Researcher: This site on a bacterial DUF86 domain-containing protein mixes greasy side chains with charged ones, so a binder has to cover the former without stranding the latter away from water.

The target is: MTQHDDRVRIRHALDAARKILASTKSWSRKDLDLEQLPTLGLIRLLEVIGEAAAQVSVETQAAHPDVPWRKMTGLRHRLIHGYFNVNLDIVWDTIQEDLPPLIRSLDQALRTLGTD

The starting minibinder is: MPPKVRRALARASSAFSRLYFTLLLAEAEARGGKMSDEEFLARLEAFFDPDEEEEAQDMLEGYKDWKAQ

Here is the predicted structure of the unmutated complex.
């Protein structure tokens, strides 16, 4: 894998995180509802963040330790299945508490790699 | 909710960590409780950095409580 591939993966995660925050900017917790198509899209975008992080090279991860790579990779779990319960309170907390600092860290990493 | 599950959730370092723990519990439930303590711990160790071992251990203890109910 090359640094170009790492930049693409980081941009995918960053774009997904930004889209989640933009889409939920005017929401409260009660707007997060599995019967609504926008919620399903947000949950898929969380999975996209995890899939992208899992594909970033170990070298790039080591160079940017402020990014929580392992925790992002944990989002690879398919959050939507008919047989397991998604705790939407915790999903909401993740969006509100973890995505803003994640965006800052990913943006910094991308700018560093982009100067190459 | 078993007391050690509550403790692990309350002590979790982030909402990411709480989310991952609940997803592992859901996976274990879907598998009919066939996830061993060793497998559960291995999944936690893949998620947490080495300096977060206490948090991982809290969650493993929560899993043991959860299985016993």
């Amino acid at each position: 894998m090359t640094q170009h591939d790492d930049r693409v993966r980081i941009r995918h995660a960053l774009d997904a995180a930004r889209k989640i925050l933009a889409s939920t900017k005017s929401w409260s917790r009660k707007d997060l509802d599995l019967e609504q198509l926008p919620t399903l899209g947000l949950i898929r975008l969380l999975e996209v963040i995890g899939e992208a992080a899992a594909q970033v090279s170990v070298e790039t991860q080591a160079a940017h330790p402020d990014v929580p790579w392992r925790k992002m990779t944990g989002l690879r779990h398919r959050l939507i299945h008919g047989y397991f319960n998604v705790n939407l309170d915790i999903v909401w907390d993740t969006i509100q508490e973890d995505l803003p600092p994640l965006i800052r860290s990913l943006d910094q990493a991308l700018r560093t790699l982009g100067t190459d | 909710m078993p007391p050690k599950v509550r403790r692990a959730l309350a002590r979790a370092s982030s909402a990411f960590s709480r989310l991952y723990f609940t997803l592992l519990l859901a996976e274990a439930e879907a598998r009919g409780g066939k996830m061993s303590d060793e497998e559960f711990l291995a999944r936690l160790e893949a998620f947490f950095d080495p300096d977060e071992e206490e948090e991982a251990q809290d969650m493993l203890e929560g899993y043991k409580d959860w299985k016993a109910q």

Modeller: Every structure and binding effect here is computed, not measured. The binder's second helix lies against target L75, I90 and T94, while its third helix and the following loop meet target R70 and K71.

Researcher: Binder A15 rests on target D93 and T94, with a backbone hydrogen bond to D98, and binder A30 has no steady contact. What do A15G and A30Q do together?

Modeller: Predicted affinity increases, and this variant becomes the baseline. G15 makes backbone hydrogen bonds to target T94 and D98, and Q30 grazes target H81. Glycine may let the helix sit closer, but neither edit can be credited alone.

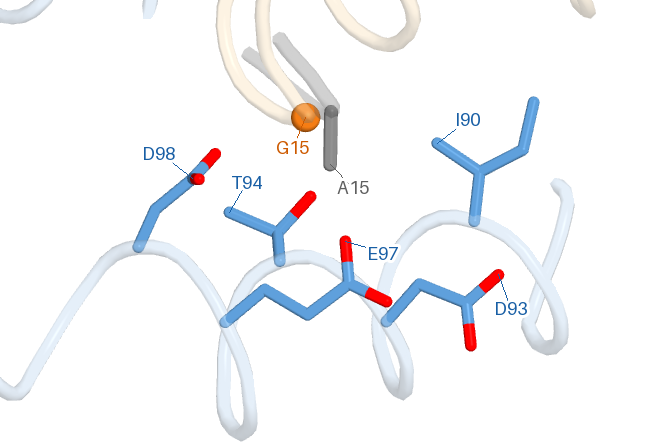
A15G near target D93, T94 and D98, with the old side chain gray, the new one orange and target residues blue. Throughout, dashed lines are the polar contacts of just the one model drawn; the discussion ignores those that don't recur across predictions.

Researcher: On the same helix, L23 lies against target H77 and L79. What about L23Q?

Modeller: It brings a large increase in predicted affinity and joins the baseline. Q23 keeps the contact with H77 and leaves L79. A polar amide probably suits this histidine-bearing patch better than leucine does.

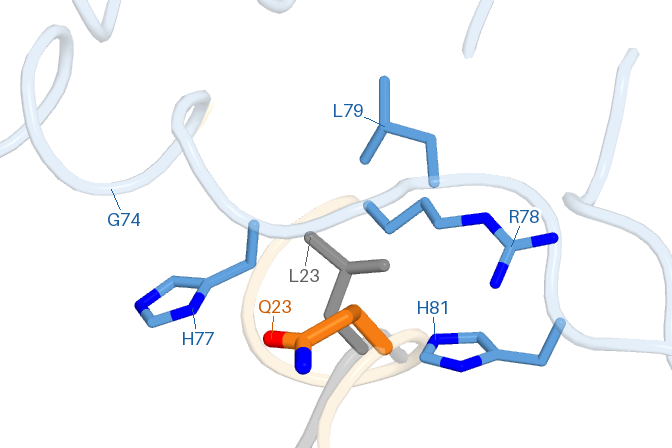
L23Q beside target H77, R78, L79 and H81.

Researcher: Binder L19 nestles against target I90, V91 and T94. How does L19F fare?

Modeller: Predicted affinity decreases sharply, so leucine stays. The ring reaches target L75 and L79 as well as I90 and V91, but leaves T94. It may be too bulky to seat comfortably, despite its hydrophobic neighbours.

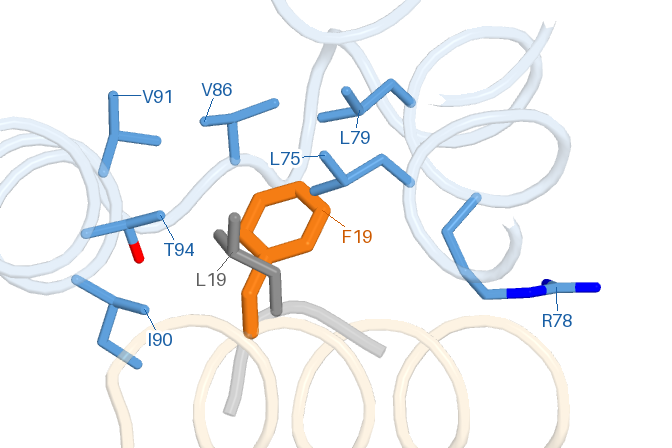
L19F among target L75, L79, I90 and V91.

Researcher: Binder A26 touches target F84, and D49 in the binder's loop forms a salt bridge with target R70. What happens with A26F plus D49Q?

Modeller: Predicted affinity is about the same, and neither edit is kept. F26 meets target H81 and F84, while Q49 only brushes R70. Added packing might offset the lost bridge, or both changes might matter little.

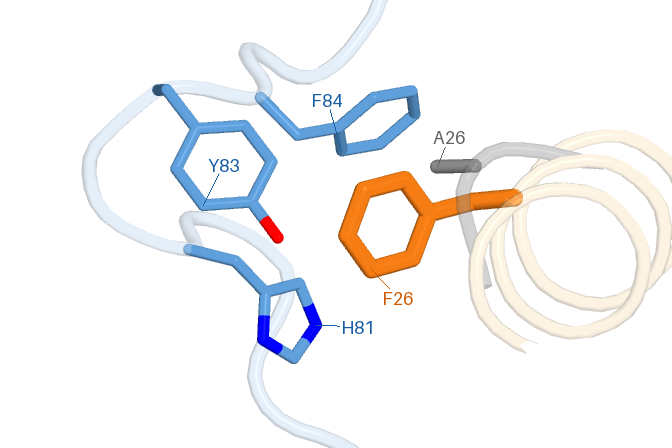
A26F beside target H81, Y83 and F84.

Researcher: In that loop, E52 forms a salt bridge with target K71. What does E52P do?

Modeller: There is a steep decrease in predicted affinity, and the baseline stands. The variant has no reliable placement on the target. Proline removes the charge and restricts the backbone, and either could contribute.

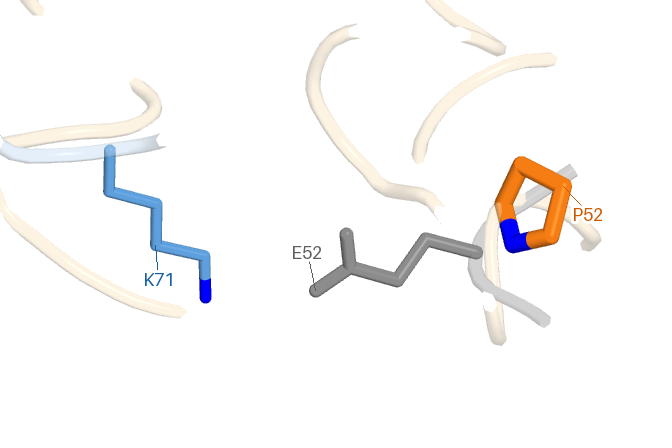
E52P with target K71.

Researcher: What if L19V, at the contact with target I90, V91 and T94, accompanies D49W, at the bridge to target R70?

Modeller: Predicted affinity decreases greatly, and both are dropped. The binding arrangement becomes uncertain. Valine may reach too little of the patch, and tryptophan cannot form the bridge, but their effects are not separable.

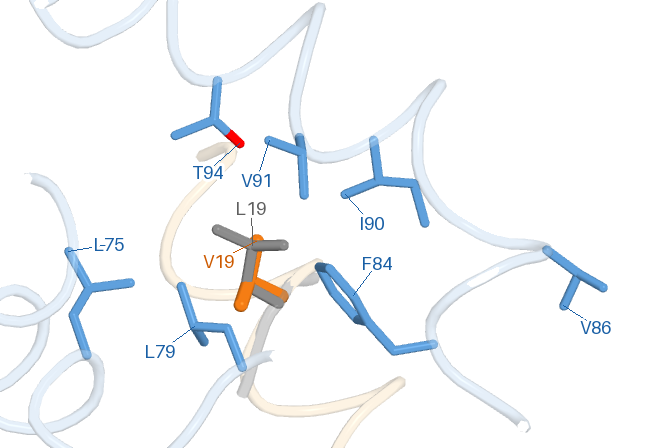
L19V near target L75, I90, V91 and T94.

Researcher: E52D shortens the acid that pairs with target K71. How does it compare?

Modeller: Predicted affinity decreases markedly, so glutamate remains. D52 still bridges to K71, so the contacts don't explain the loss. Perhaps the shorter side chain makes that bridge at a cost to the loop's geometry.

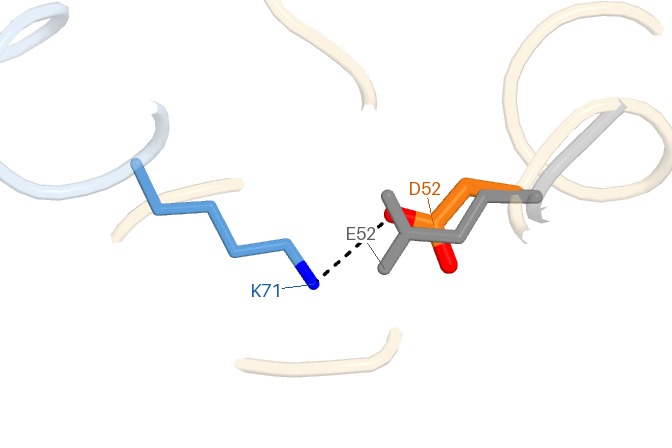
E52D with target K71.

Researcher: And L19E, where leucine meets target I90, V91 and T94?

Modeller: A large decrease in predicted affinity rules it out. No dependable pose emerges. A carboxylate would probably shed water against this largely nonpolar patch with little compensation.

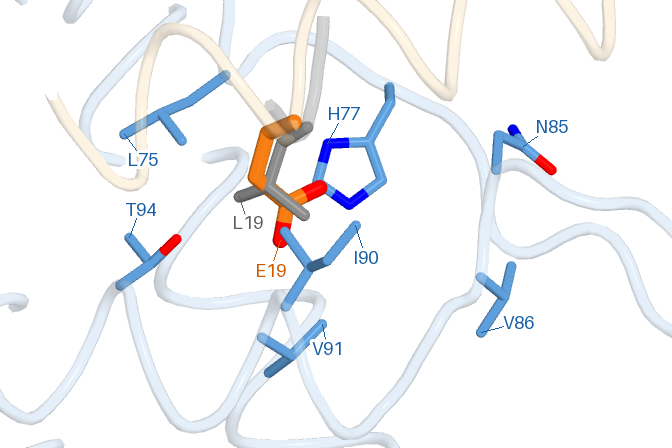
L19E near target L75, I90, V91 and T94.

Researcher: On the binder's third helix, E45 has a backbone hydrogen bond to target R70. What follows from E45S?

Modeller: Predicted affinity hardly moves, and the baseline holds. S45 only skims R70, which suggests that neither the earlier bond nor the acid contributes much.

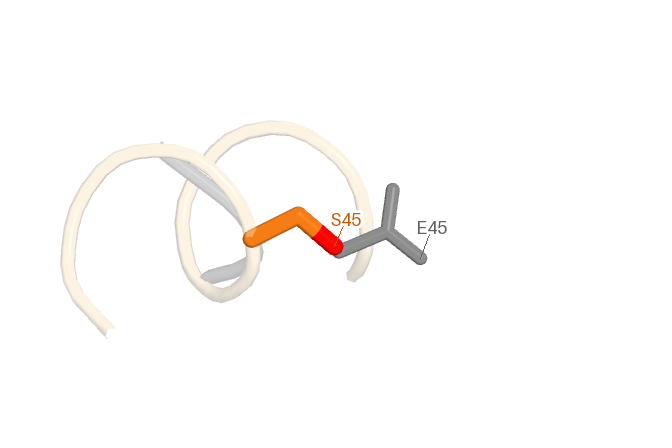
E45S, with no target residue close enough to draw.

Researcher: F16, on the binder's second helix, contacts target K71, L75, T94, D98 and L99. What about F16Y?

Modeller: Predicted affinity increases, and tyrosine enters the baseline. Y16 keeps K71, L75 and D98, trading T94 and L99 for target P68 and M72. A ring with a polar tip plausibly suits this mixed pocket, though no new hydrogen bond appears.

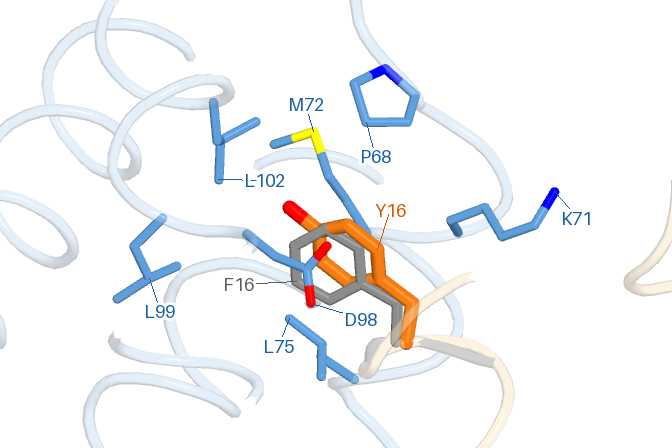
F16Y among target P68, K71, M72, L75 and D98.

Researcher: Y16N replaces that ring against target P68, K71, M72, L75 and D98. What results?

Modeller: Predicted affinity decreases heavily, so Y16 stays. The binder can't be placed with confidence. Asparagine is polar too, but probably lacks the surface to fill the pocket.

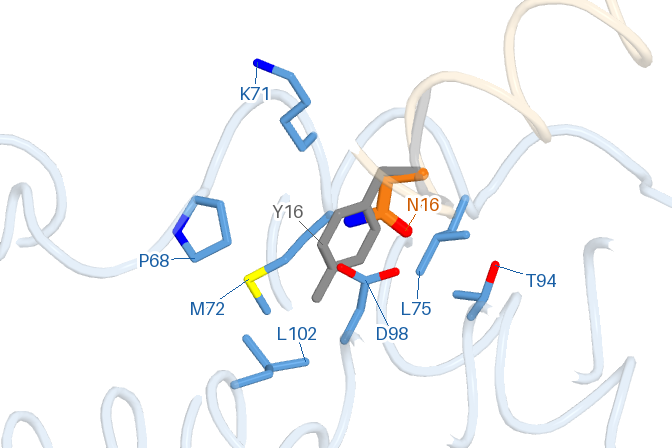
Y16N laid onto the earlier design's pose, near target P68, K71, M72, L75 and D98.

Researcher: R43, on the binder's third helix, has no lasting target contact. What does R43E change?

Modeller: Predicted affinity is essentially unchanged, and the edit is not carried forward. E43 gains a salt bridge to target R78. The cost of taking water from both charges may cancel their attraction.

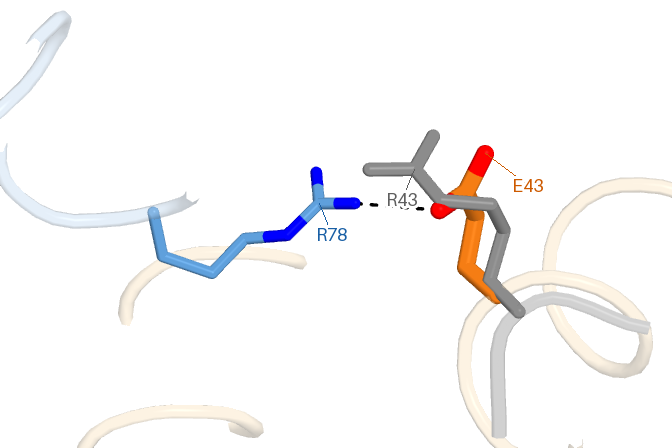
R43E with target R78.

Researcher: How about E52L, at the loop's bridge to target K71?

Modeller: It decreases predicted affinity severely and is discarded. There is no trustworthy pose to inspect, but leucine cannot pair with lysine's charge, which is a likely cause.

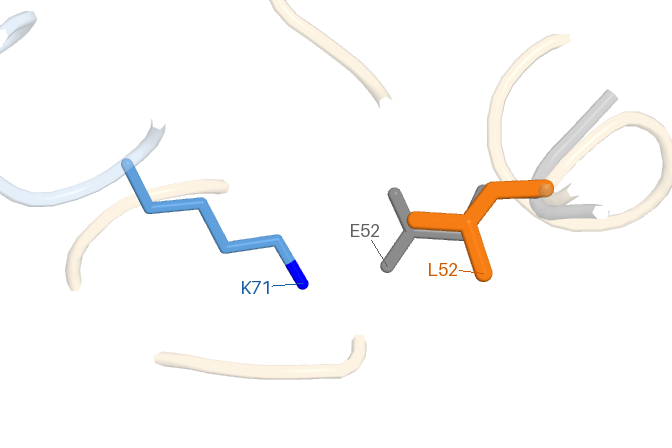
E52L with target K71.

Researcher: In the current baseline, binder E45 only grazes target R70. What does E45D do?

Modeller: Predicted affinity stays level, and E45 is retained. Aspartate makes similarly faint contact, consistent with a position at the margin of the interface.

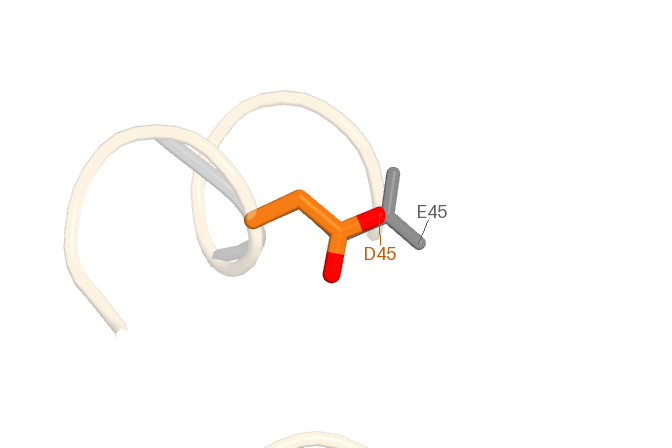
E45D, with no target residue near enough to show.

Researcher: Binder Q23 now lightly touches target H77, R78 and H81. What if Q23L is combined with E45D, beside target R70?

Modeller: Predicted affinity decreases by a wide margin, and neither is adopted. L23 settles against target R78, L79 and G82, while binder Y16 loses target P68 and D98. Since E45D alone is neutral, leucine is the likely cause, perhaps by shifting the helix and unseating Y16.

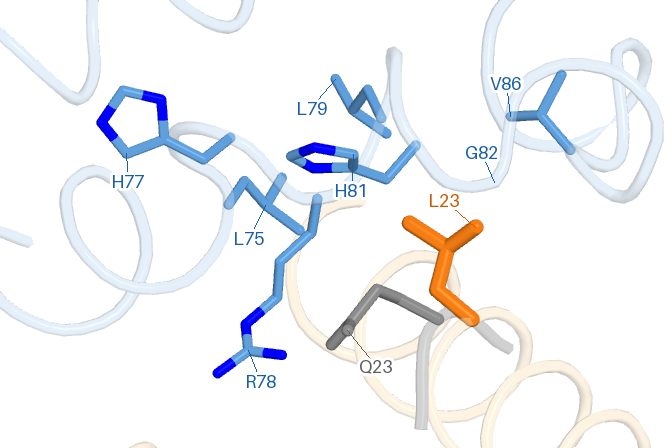
Q23L near target H77, R78, L79, H81 and G82.

Researcher: E52T puts a small polar residue in place of the acid bridging to target K71. What is the effect?

Modeller: The decrease in predicted affinity is large, so E52 remains. T52 makes no steady target contact. Taken with the proline, aspartate and leucine variants, this suggests that the position needs both charge and reach.

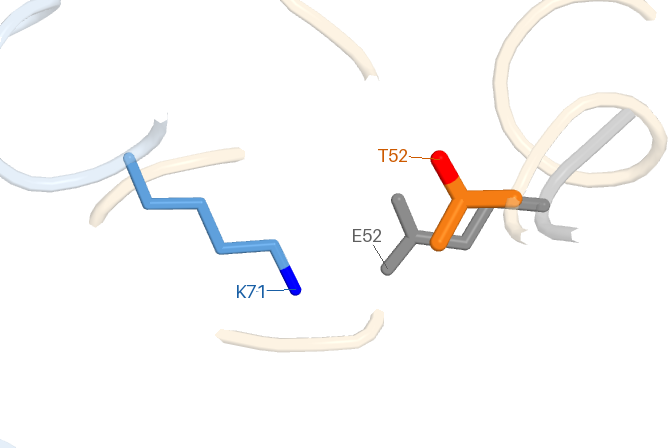
E52T with target K71.

Researcher: F47, on the binder's third helix, lies over target K71 and G74. How does F47M do?

Modeller: Predicted affinity decreases, and phenylalanine is kept. M47 contacts target R70 instead. A flat ring probably covers the backbone exposed at glycine better than a flexible chain does.

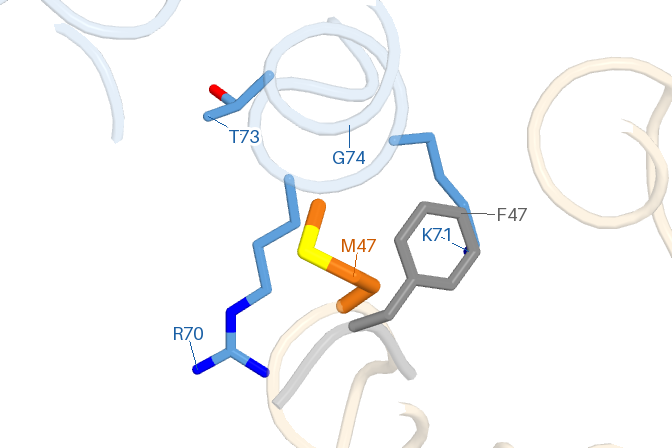
F47M near target R70, K71, T73 and G74.

Researcher: Which design comes out best overall?

Modeller: The one carrying A15G, F16Y, L23Q and A30Q. Its predicted affinity is far above that of the start, and its interface is modelled with confidence.

Its sequence is: MPPKVRRALARASSGYSRLYFTQLLAEAEQRGGKMSDEEFLARLEAFFDPDEEEEAQDMLEGYKDWKAQ

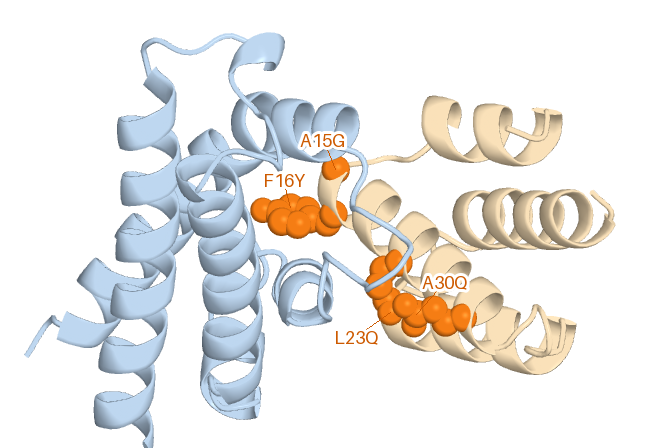
The whole final complex, with the target pale blue, the binder pale orange and side chains that differ from the start as orange spheres.

Researcher: What does this target want from a binder?

Modeller: On the binder's second helix, the predictions favor an aromatic at 16, preferably tyrosine, against target P68, K71, M72 and L75. They favor leucine at 19 against target I90 and T94, and glutamine over leucine at 23, even though it makes little contact. G15 and Q30 are supported only as a pair.

Further along the binder, they favor the ring of F47 over target K71 and G74, and a full-length glutamate at 52 to pair with K71. Binder D49 bridges to target R70, but its own contribution is unresolved, and positions 43 and 45 tolerate the edits tried.

They argue against a small polar residue at 16, an aromatic or an acid at 19, methionine at 47, and shortening or neutralizing E52. Extra contacts alone do not ensure an increase in predicted affinity.